Target: the SH2 domain of human tyrosine-protein kinase Fyn.

Target sequence: WYFGKLGRKDAERQLLSFGNPRGTFLIRESETTKGAYSLSIRDWDDMKGDHVKHYKIRKLDNGGYYITTRAQFETLQQLVQHYSERAAGLCCRLVVPC

Starting antibody Fv, numbered sequentially along each chain: VH: EVQLVESGAEVKKPGSSVKVSCMASGGLFGSSTDSWVRQAPGQGLEWMGGIFLYDFTTNYAQKFQGRVTITADASTSTVYMELSSLRSEDTAVYYCARSELIDEDEPNSGEMDVWGQGTTVTVSS VL: QSALTQPASLSGSPGQSITISCSGSSSDVGGYGFFSWYQQHPGKAPKLIIYDVSNRLSGVSDRLSGSKSGTTASLTISGLQAEDEADYYCSSLTLSGNYVFGGGTKLTVL

This is the structural model for those sequences.
Amino acid sequence: WYFGKLGRKDAERQLLSFGNPRGTFLIRESETTKGAYSLSIRDWDDMKGDHVKHYKIRKLDNGGYYITTRAQFETLQQLVQHYSERAAGLCCRLVVPC
Amino acid sequence: EVQLVESGAEVKKPGSSVKVSCMASGGLFGSSTDSWVRQAPGQGLEWMGGIFLYDFTTNYAQKFQGRVTITADASTSTVYMELSSLRSEDTAVYYCARSELIDEDEPNSGEMDVWGQGTTVTVSS
Amino acid sequence: QSALTQPASLSGSPGQSITISCSGSSSDVGGYGFFSWYQQHPGKAPKLIIYDVSNRLSGVSDRLSGSKSGTTASLTISGLQAEDEADYYCSSLTLSGNYVFGGGTKLTVL
């Protein structure tokens, strides 16, 4: 699921490719914040149709990662596992890596 | 654009409870947190607690734990804050405020970027 | 008392720059490393002006800037104007998920 320096538009293009279900996701470097990552998720709803949501993954000063201040993780793998089990405020849960 | 509209001013006796409402024009859905912040006359801001609108879980400041209850009614787009066992020290303006989920294009980290107009609660004998 | 310490009052003349400090402990605020600033004029609700240390909200003057060093945040207002006279609160989020405000600073423009 880690795509490195993939840009925002390229992430959207890959996630919106034919055959990717709702909840297809990837993690990439943030274009706007050095040392941060972005979680990009393919979603669908009646209003927008197929689209991609982007969430910034921030790093704690003393280590670890978070998207919301309601949950923190020691590794990106733990973050992915958590949001694969529950959406927990994201647009949908993580289903399958892109 | 979300607007938060609070219920009207209240006068209460010591020992009673008060329940302040906060209606959100954008509804009670998504990944936002609604918080309650109070301000006694001539004093600073004091965070009381919040409710996560995704699953309605709550978090309370230690000072108010056991006296404050925050609830939500999605059908009426309204969040409530109830403070029990009122004392004269609880005389304050009570604000509801909304925070957004972290997003590259949105305010993050639970900052309160939308505020209600405030509800004055007076506790007097 | 407040977990975040601010001076109770500051004053400056029109055109000067002033800096409002906000100090916290690393156990209370060091984990996330972010601070926010609120401006409150008399009789009004507080208004978020700066989030995540240095990001200004839309419509906030570029005369206002935020920074931090360790667990101390600073709000600097350059070119003071009468409209800057207000109460200013810093805030942060503890690792336990509790939101905290500083005691507030009354800024007077003389």
């Amino acid at each position: 699921w880690y795509f490195g320096k993939l840009g925002r538009k390229d992430a959207e293009r890959q996630l919106l490719s034919f055959g990717n279900p709702r909840g297809t996701f990837l993690i990439r470097e943030s274009e706007t914040t050095k040392g941060a990552y972005s979680l990009s998720i393919r979603d669908w709803d009646d209003m927008k149709g197929d689209h991609v949501k982007h969430y910034k993954i921030r790093k704690l000063d003393n280590g670890g990662y978070y998207i919301t201040t309601r949950a923190q993780f020691e590794t990106l793998q733990q973050l992915v596992q958590h949001y694969s089990e529950r959406a927990a405020g994201l647009c949908c849960r993580l289903v399958v890596p892109c | 654009e979300v607007q938060l509209v609070e219920s009207g001013a209240e006068v209460k006796k010591p020992g009673s409870s008060v329940k302040v409402s906060c209606m959100a024009s954008g509804g009670l859905f998504g990944s936002s947190t609604d918080s309650w912040v109070r301000q006694a006359p001539g004093q600073g801001l004091e965070w009381m607690g919040g409710i996560f609108l995704y699953d309605f879980t709550t978090n309370y400041a230690q000072k108010f734990q056991g006296r404050v209850t925050i609830t939500a009614d999605a059908s009426t787009s309204t969040v409530y804050m109830e403070l029990s066992s009122l004392r004269s020290e609880d005389t304050a303006v009570y604000y509801c405020a909304r925070s957004e989920l972290i997003d590259e294009d949105e305010p993050n980290s639970g900052e309160m970027d939308v505020w209600g107009q405030g509800t004055t609660v007076t506790v007097s004998s | 008392q407040s977990a975040l310490t601010q001076p109770a009052s500051l004053s400056g003349s029109p055109g000067q720059s002033i800096t409002i400090s906000c100090s916290g402990s690393s156990s209370d605020v060091g984990g996330y490393g972010f601070f926010s600033w609120y401006q409150q004029h008399p009789g009004k609700a507080p208004k978020l002006i700066i989030y995540d240390v240095s990001n200004r909200l839309s419509g906030v003057s570029d005369r206002l800037s935020g920074s931090k060093s360790g667990t101390t945040a600073s709000l600097t207002i350059s070119g003071l104007q009468a409209e800057d006279e207000a109460d200013y609160y810093c805030s942060s989020l503890t690792l336990s998920g509790n939101y905290v405000f500083g005691g507030g600073t009354k800024l007077t423009v003389l």

All structures and outcomes below were computed, and none was tested experimentally.

## Mutant 1

The verdict on L:Y32F was that it was inconsequential for predicted binding, so the starting design remained the template. In CDR-L1, L:Tyr32 lay against Fyn's Leu60, Tyr66, Thr69 and Gln72 (target residues carry no H: or L: prefix). Phenylalanine kept this packing but lost hydrogen bonds to Gln72 and the Thr69 backbone, suggesting that the hydroxyl added little.

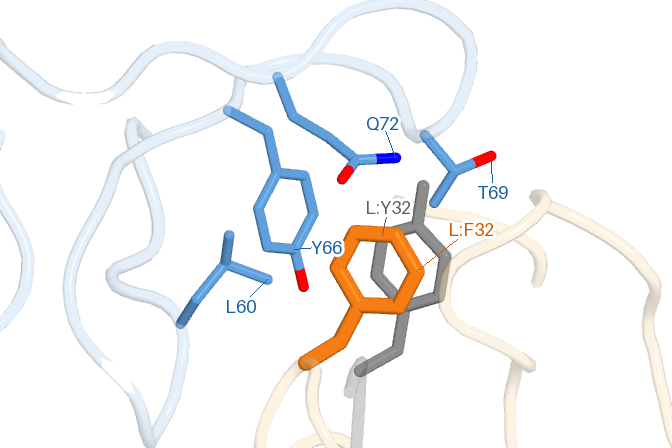
L:Y32F beside Leu60, Tyr66, Thr69 and Gln72, with the old side chain gray, the new one orange and the target blue. Here and below, any dashes link polar atoms that lie close in one sampled model; some don't hold up in repeat predictions, and the text doesn't count them.

## Mutant 2

Checked in silico, H:S109L looked like a wash and was not kept. H:Ser109 in CDR-H3 only grazed Tyr66 and Thr69, whereas leucine rested against Arg58 and Tyr66. The added contact brought no evident benefit.

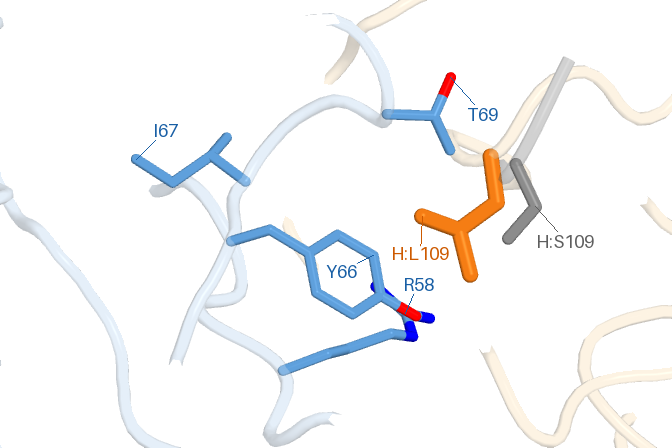
H:S109L with Arg58, Tyr66, Ile67 and Thr69 of the target.

## Mutant 3

The predicted affinity of H:G110D rose far above the template's, and this mutant took its place. H:Gly110 in CDR-H3 had no lasting contact with Fyn. Aspartate nestled against Thr69 and hydrogen-bonded to both its side chain and its backbone. Supplying an acceptor for these donors probably explained the gain, which came despite H:Tyr54 losing contact with Gly89.

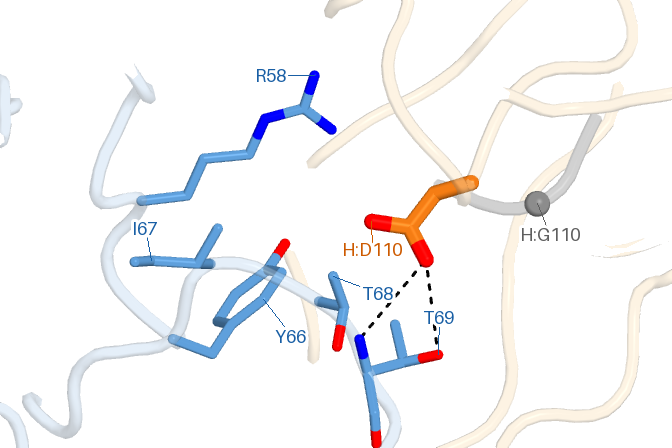
H:G110D with the target's Arg58, Tyr66, Ile67, Thr68 and Thr69.

## Mutant 4

The variant combining L:Y32F and L:F34L was predicted to bind better and became the template. L:Phe32 kept the ring packing and exchanged the Gln72 hydrogen bond for one from its backbone to Tyr66. Nearby in CDR-L1, L:Leu34 leaned on Tyr66 as phenylalanine had, while H:Asp110 lost its bond to the Thr69 backbone. The earlier neutrality of L:Y32F hinted at a role for the smaller leucine, but that test used a different template, so the credit stayed with the pair.

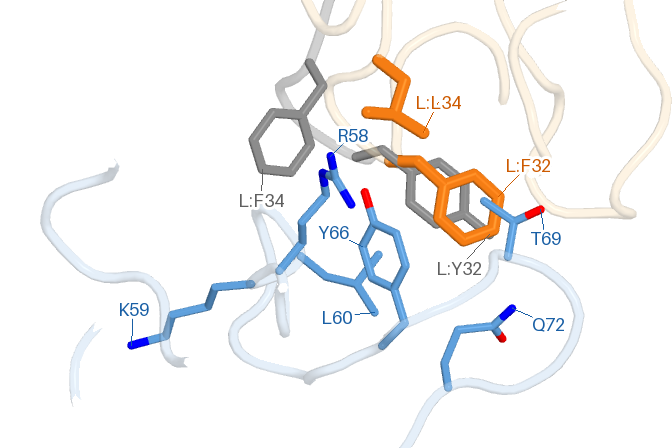
L:Y32F and L:F34L with target residues including Leu60, Tyr66, Thr69 and Gln72.

## Mutant 5

Together, H:G30A, H:T33S and H:L101I were expected to weaken the complex greatly, and they were dropped. In CDR-H1, position 30 still only brushed Gly89, but H:Ser33 lost the hydrogen bond threonine had made to Arg70. In CDR-H3, H:Ile101 stayed on Tyr55 and traded Ile67 for Thr68. H:Tyr54 also left Arg86. The lost hydrogen bond was a plausible cost, though no change was isolated.

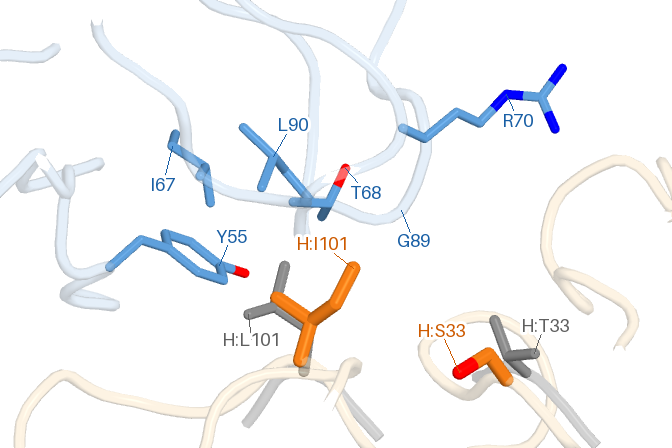
H:L101I and H:T33S with target residues including Tyr55, Ile67, Thr68 and Arg70.

## Mutant 6

After H:S31D, H:I102L and L:L34I, modelled binding was reduced, and the template stood. Position H:31 in CDR-H1 still skimmed Gly89, H:102 in CDR-H3 stayed marginal beside Tyr55, and L:34 kept its packing on Tyr66. Elsewhere, H:Leu101 gained Thr68, but H:Tyr54 lost Arg86 and H:Asp105 lost its salt bridge to Arg8. These indirect losses may have mattered more than the local differences.

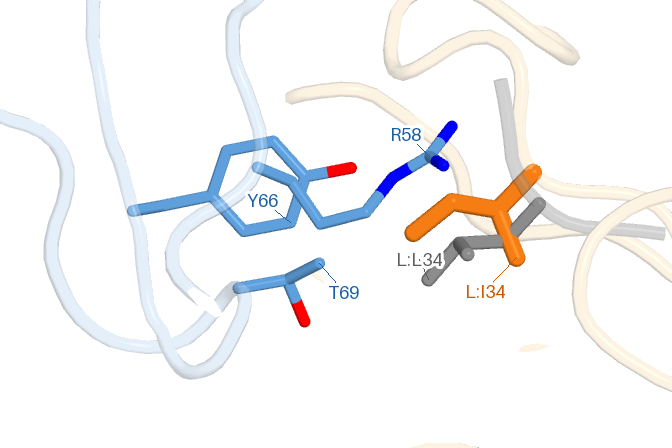
L:L34I beside the target's Arg58, Tyr66 and Thr69.

## Mutant 7

The computed verdict on H:E104D with H:D110Y and L:D52N was strongly detrimental, so none was kept. In CDR-H3, the shorter H:Asp104 preserved salt bridges to Arg8 and Arg28 and hydrogen bonds to Ser38 and His54, but no longer packed against Tyr55 or Lys56. H:Tyr110 spread along Tyr66 to Thr69 and bonded to the Ile67 backbone, giving up the Thr69 hydrogen bond. In CDR-L2, neutral L:Asn52 lost the salt bridge to Arg58. H:Phe52 and H:Tyr54 also shed contacts, and any of these losses could have contributed.

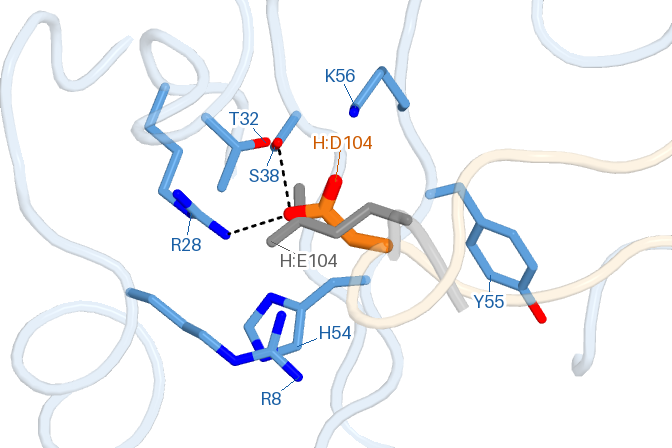
H:E104D among target residues including Arg8, Arg28, Ser38, His54, Tyr55 and Lys56.

## Mutant 8

In silico, H:D103S with H:N108P and L:G33D looked like a major downgrade and was set aside. In CDR-H3, H:Asp103 had paired with Arg8, whereas serine merely grazed His54. H:Pro108 lost asparagine's faint contacts with Arg58 and Ile67, and L:33 in CDR-L1 stayed clear of Fyn. H:Glu104 slipped off Tyr55 and Lys56, and H:Tyr54 off Arg86. Removing an acid from this basic patch may have hurt, as may constraining the loop with proline.

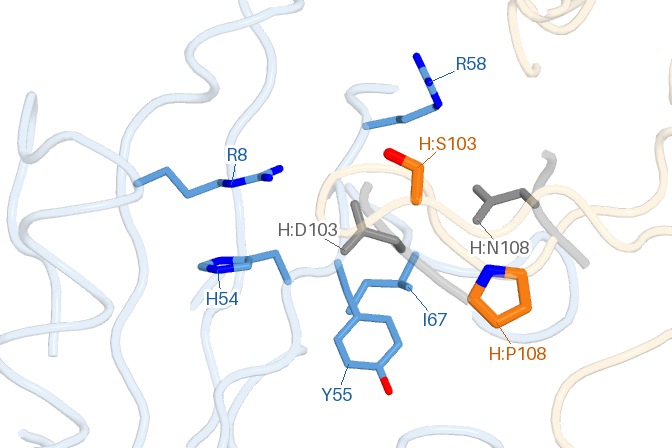
H:D103S and H:N108P with the target's Arg8, His54, Tyr55, Arg58 and Ile67.

## Mutant 9

With H:L101I, H:I102P and L:V29I, predicted affinity climbed above the template's, and all three were carried forward. H:Ile101 touched Tyr55, Thr68 and Gly89, where leucine had touched Tyr55 and Ile67. H:Pro102 was as peripheral as its predecessor, and position L:29 in CDR-L1 still made no stable contact. Meanwhile, H:Asp103 switched its salt bridge from Arg8 to Lys53 and settled against Tyr55. Proline may have favored this loop shape, but that was an inference. H:L101I had also appeared in mutant 5, so it did not guarantee a gain.

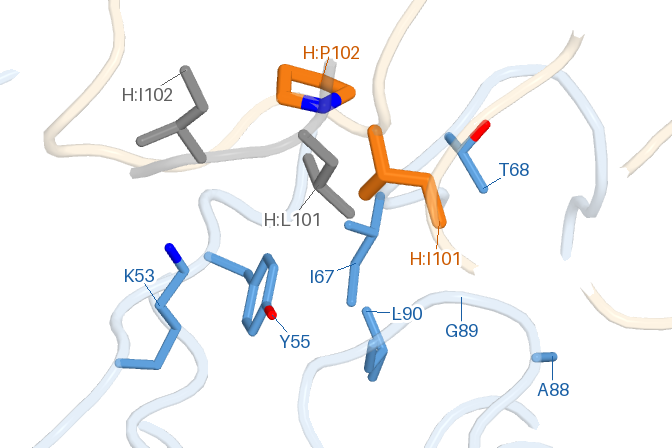
H:L101I and H:I102P with target residues including Lys53, Tyr55, Ile67, Thr68 and Gly89.

## Mutant 10

The H:D110E variant was predicted to bind about as well as the template, which was retained. H:Asp110 by now packed against and hydrogen-bonded to both Thr68 and Thr69, including the latter's backbone. Glutamate reproduced all of this, suggesting that the site valued a carboxylate and tolerated either length.

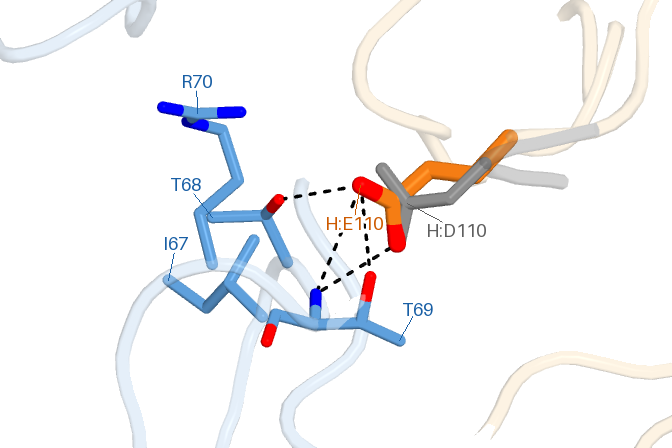
H:D110E with the target's Ile67, Thr68, Thr69 and Arg70.

## Mutant 11

H:D105Y was expected to weaken the complex and was not adopted. H:Asp105 in CDR-H3 had formed a salt bridge with Arg8, while tyrosine only lay against Arg8 and Thr32. H:Asp103 turned to Arg8, leaving Lys53 and Tyr55, and H:Ile101 picked up Leu90. The new packing apparently could not replace an acid that let the loop engage Arg8 and Lys53 at once.

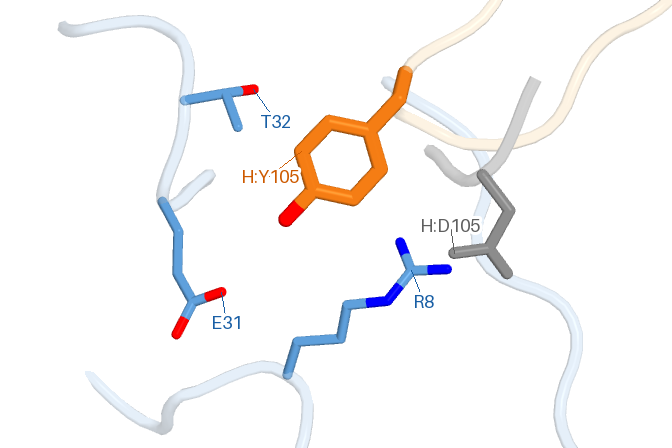
H:D105Y near the target's Arg8, Glu31 and Thr32, with the old binder laid onto the new pose.

## Mutant 12

Predicted binding fell after L:G33D and L:L34V, leaving the template unchanged. L:Asp33 gained a glancing contact with Tyr66 that glycine lacked. L:Leu34 had lightly touched Tyr66 and Thr69, but valine reached only Thr69, and H:Asp110 stopped packing against Thr68. Either the shorter side chain or the loss of a flexible glycine might have unsettled this region.

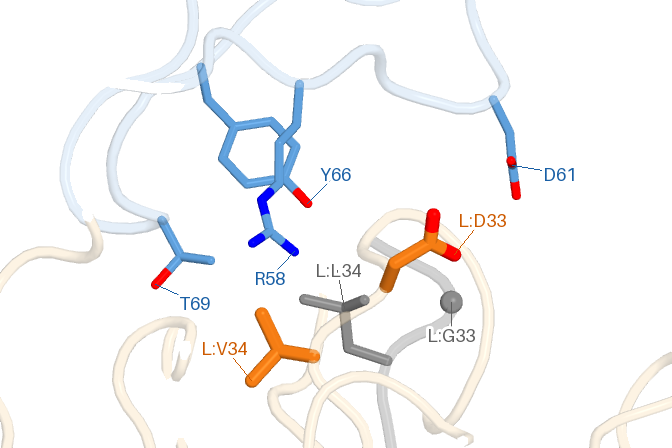
L:L34V and L:G33D with the target's Arg58, Asp61, Tyr66 and Thr69.

## Mutant 13

The computed verdict on H:N108K was beneficial, and it became the template. Neither asparagine nor lysine at this CDR-H3 position held a stable contact with Fyn, so the contacts did not explain the gain.

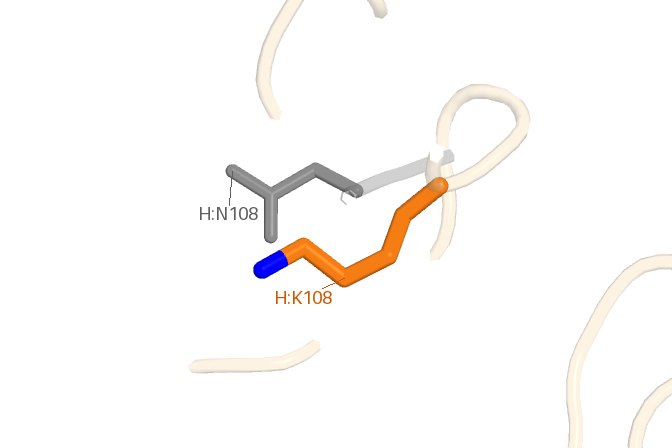
H:N108K, with no target residue close enough to be drawn.

## Mutant 14

Checked computationally, H:G30A with L:T94L and L:S96G looked like a downgrade and was discarded. Position H:30 brushed Gly89 before and after, and the two CDR-L3 positions stayed away from Fyn. The contacts offered no reason for the decline.

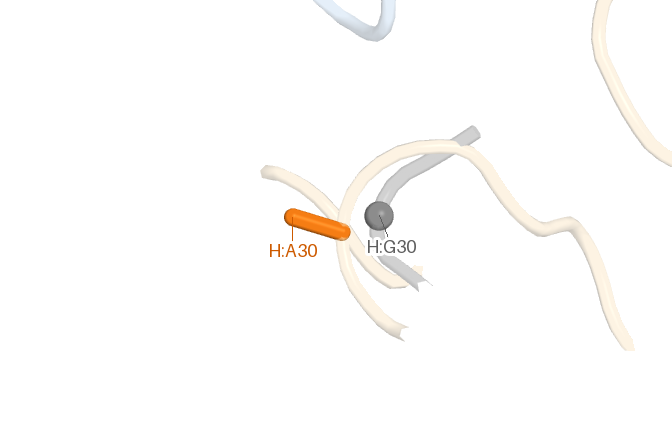
H:G30A, with no target residue near enough to show.

## Mutant 15

The predicted affinity of the H:G30T, H:D103Q and H:S109K variant sank far below that of the template, which was kept. H:Thr30 still just grazed Gly89. Neutral H:Gln103 stayed on Tyr55 but lost the Lys53 salt bridge. H:Ser109 had hydrogen-bonded to Arg58, whereas lysine, perhaps repelled by the like charge, made no lasting contact. In CDR-H2, H:Tyr54 and H:Asp55 both lost Arg86, and H:Asp110 lost its bond to Thr68. The damage was too widespread to assign to one change.

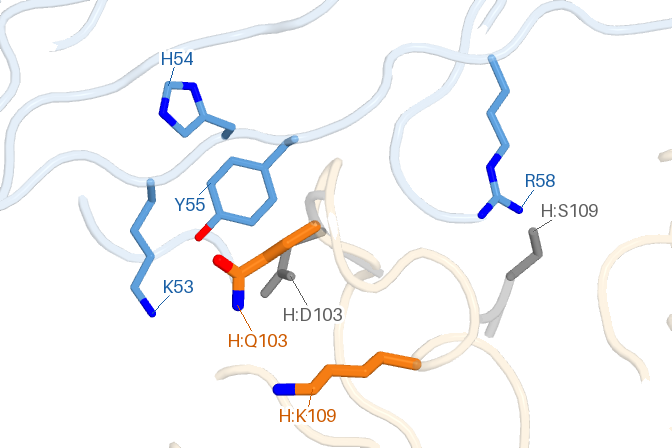
H:D103Q and H:S109K with the target's Lys53, His54, Tyr55 and Arg58.

## The resulting design

Mutant 13 was the best overall, with a confidently modelled interface and far better predicted binding than the start. It carried H:L101I, H:I102P, H:N108K, H:G110D, L:V29I, L:Y32F and L:F34L.

Final sequence: VH: EVQLVESGAEVKKPGSSVKVSCMASGGLFGSSTDSWVRQAPGQGLEWMGGIFLYDFTTNYAQKFQGRVTITADASTSTVYMELSSLRSEDTAVYYCARSEIPDEDEPKSDEMDVWGQGTTVTVSS VL: QSALTQPASLSGSPGQSITISCSGSSSDIGGFGLFSWYQQHPGKAPKLIIYDVSNRLSGVSDRLSGSKSGTTASLTISGLQAEDEADYYCSSLTLSGNYVFGGGTKLTVL

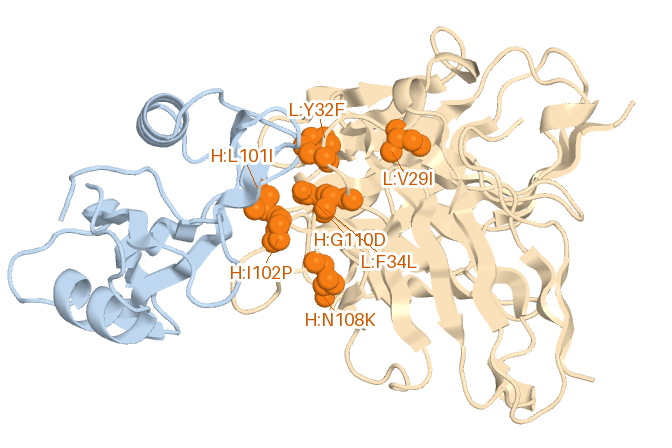
The final complex, with the target pale blue, the binder pale orange and side chains that differ from the start as orange spheres.

## What the predictions favored

Above all, the predictions favored acids facing Fyn's basic residues and hydrogen-bond donors. H:Asp103 paired with Lys53, H:Glu104 with Arg8 and Arg28, H:Asp105 with Arg8, H:Asp55 with Arg86, and L:Asp52 with Arg58, which also bonded to H:Ser109. The clearest single gain came from aspartate at H:110, beside Thr68 and Thr69, where glutamate served equally well.

Nonpolar packing completed the interface. An aromatic ring at L:32, with no need for a hydroxyl, covered Leu60, Tyr66, Thr69 and Gln72. Aliphatic H:Ile101 met Tyr55, Thr68 and Gly89, and L:Leu93 met Thr69. The rings of H:Phe52 and H:Tyr54 lay against Arg70 and the stretch from Arg86 to Ala88. Leucine at L:34 and proline at H:102 were favored only within combinations, and lysine at H:108 for no visible reason.

The predictions argued against replacing the interface acids with neutral residues, although only H:D105Y showed this in isolation. Replacing H:Gly30 or L:Gly33, or putting a β-branched residue at L:34, occurred only in combinations that fared worse, which warranted caution without establishing cause. Extra bulk at H:109 was not rewarded merely for touching more of the target.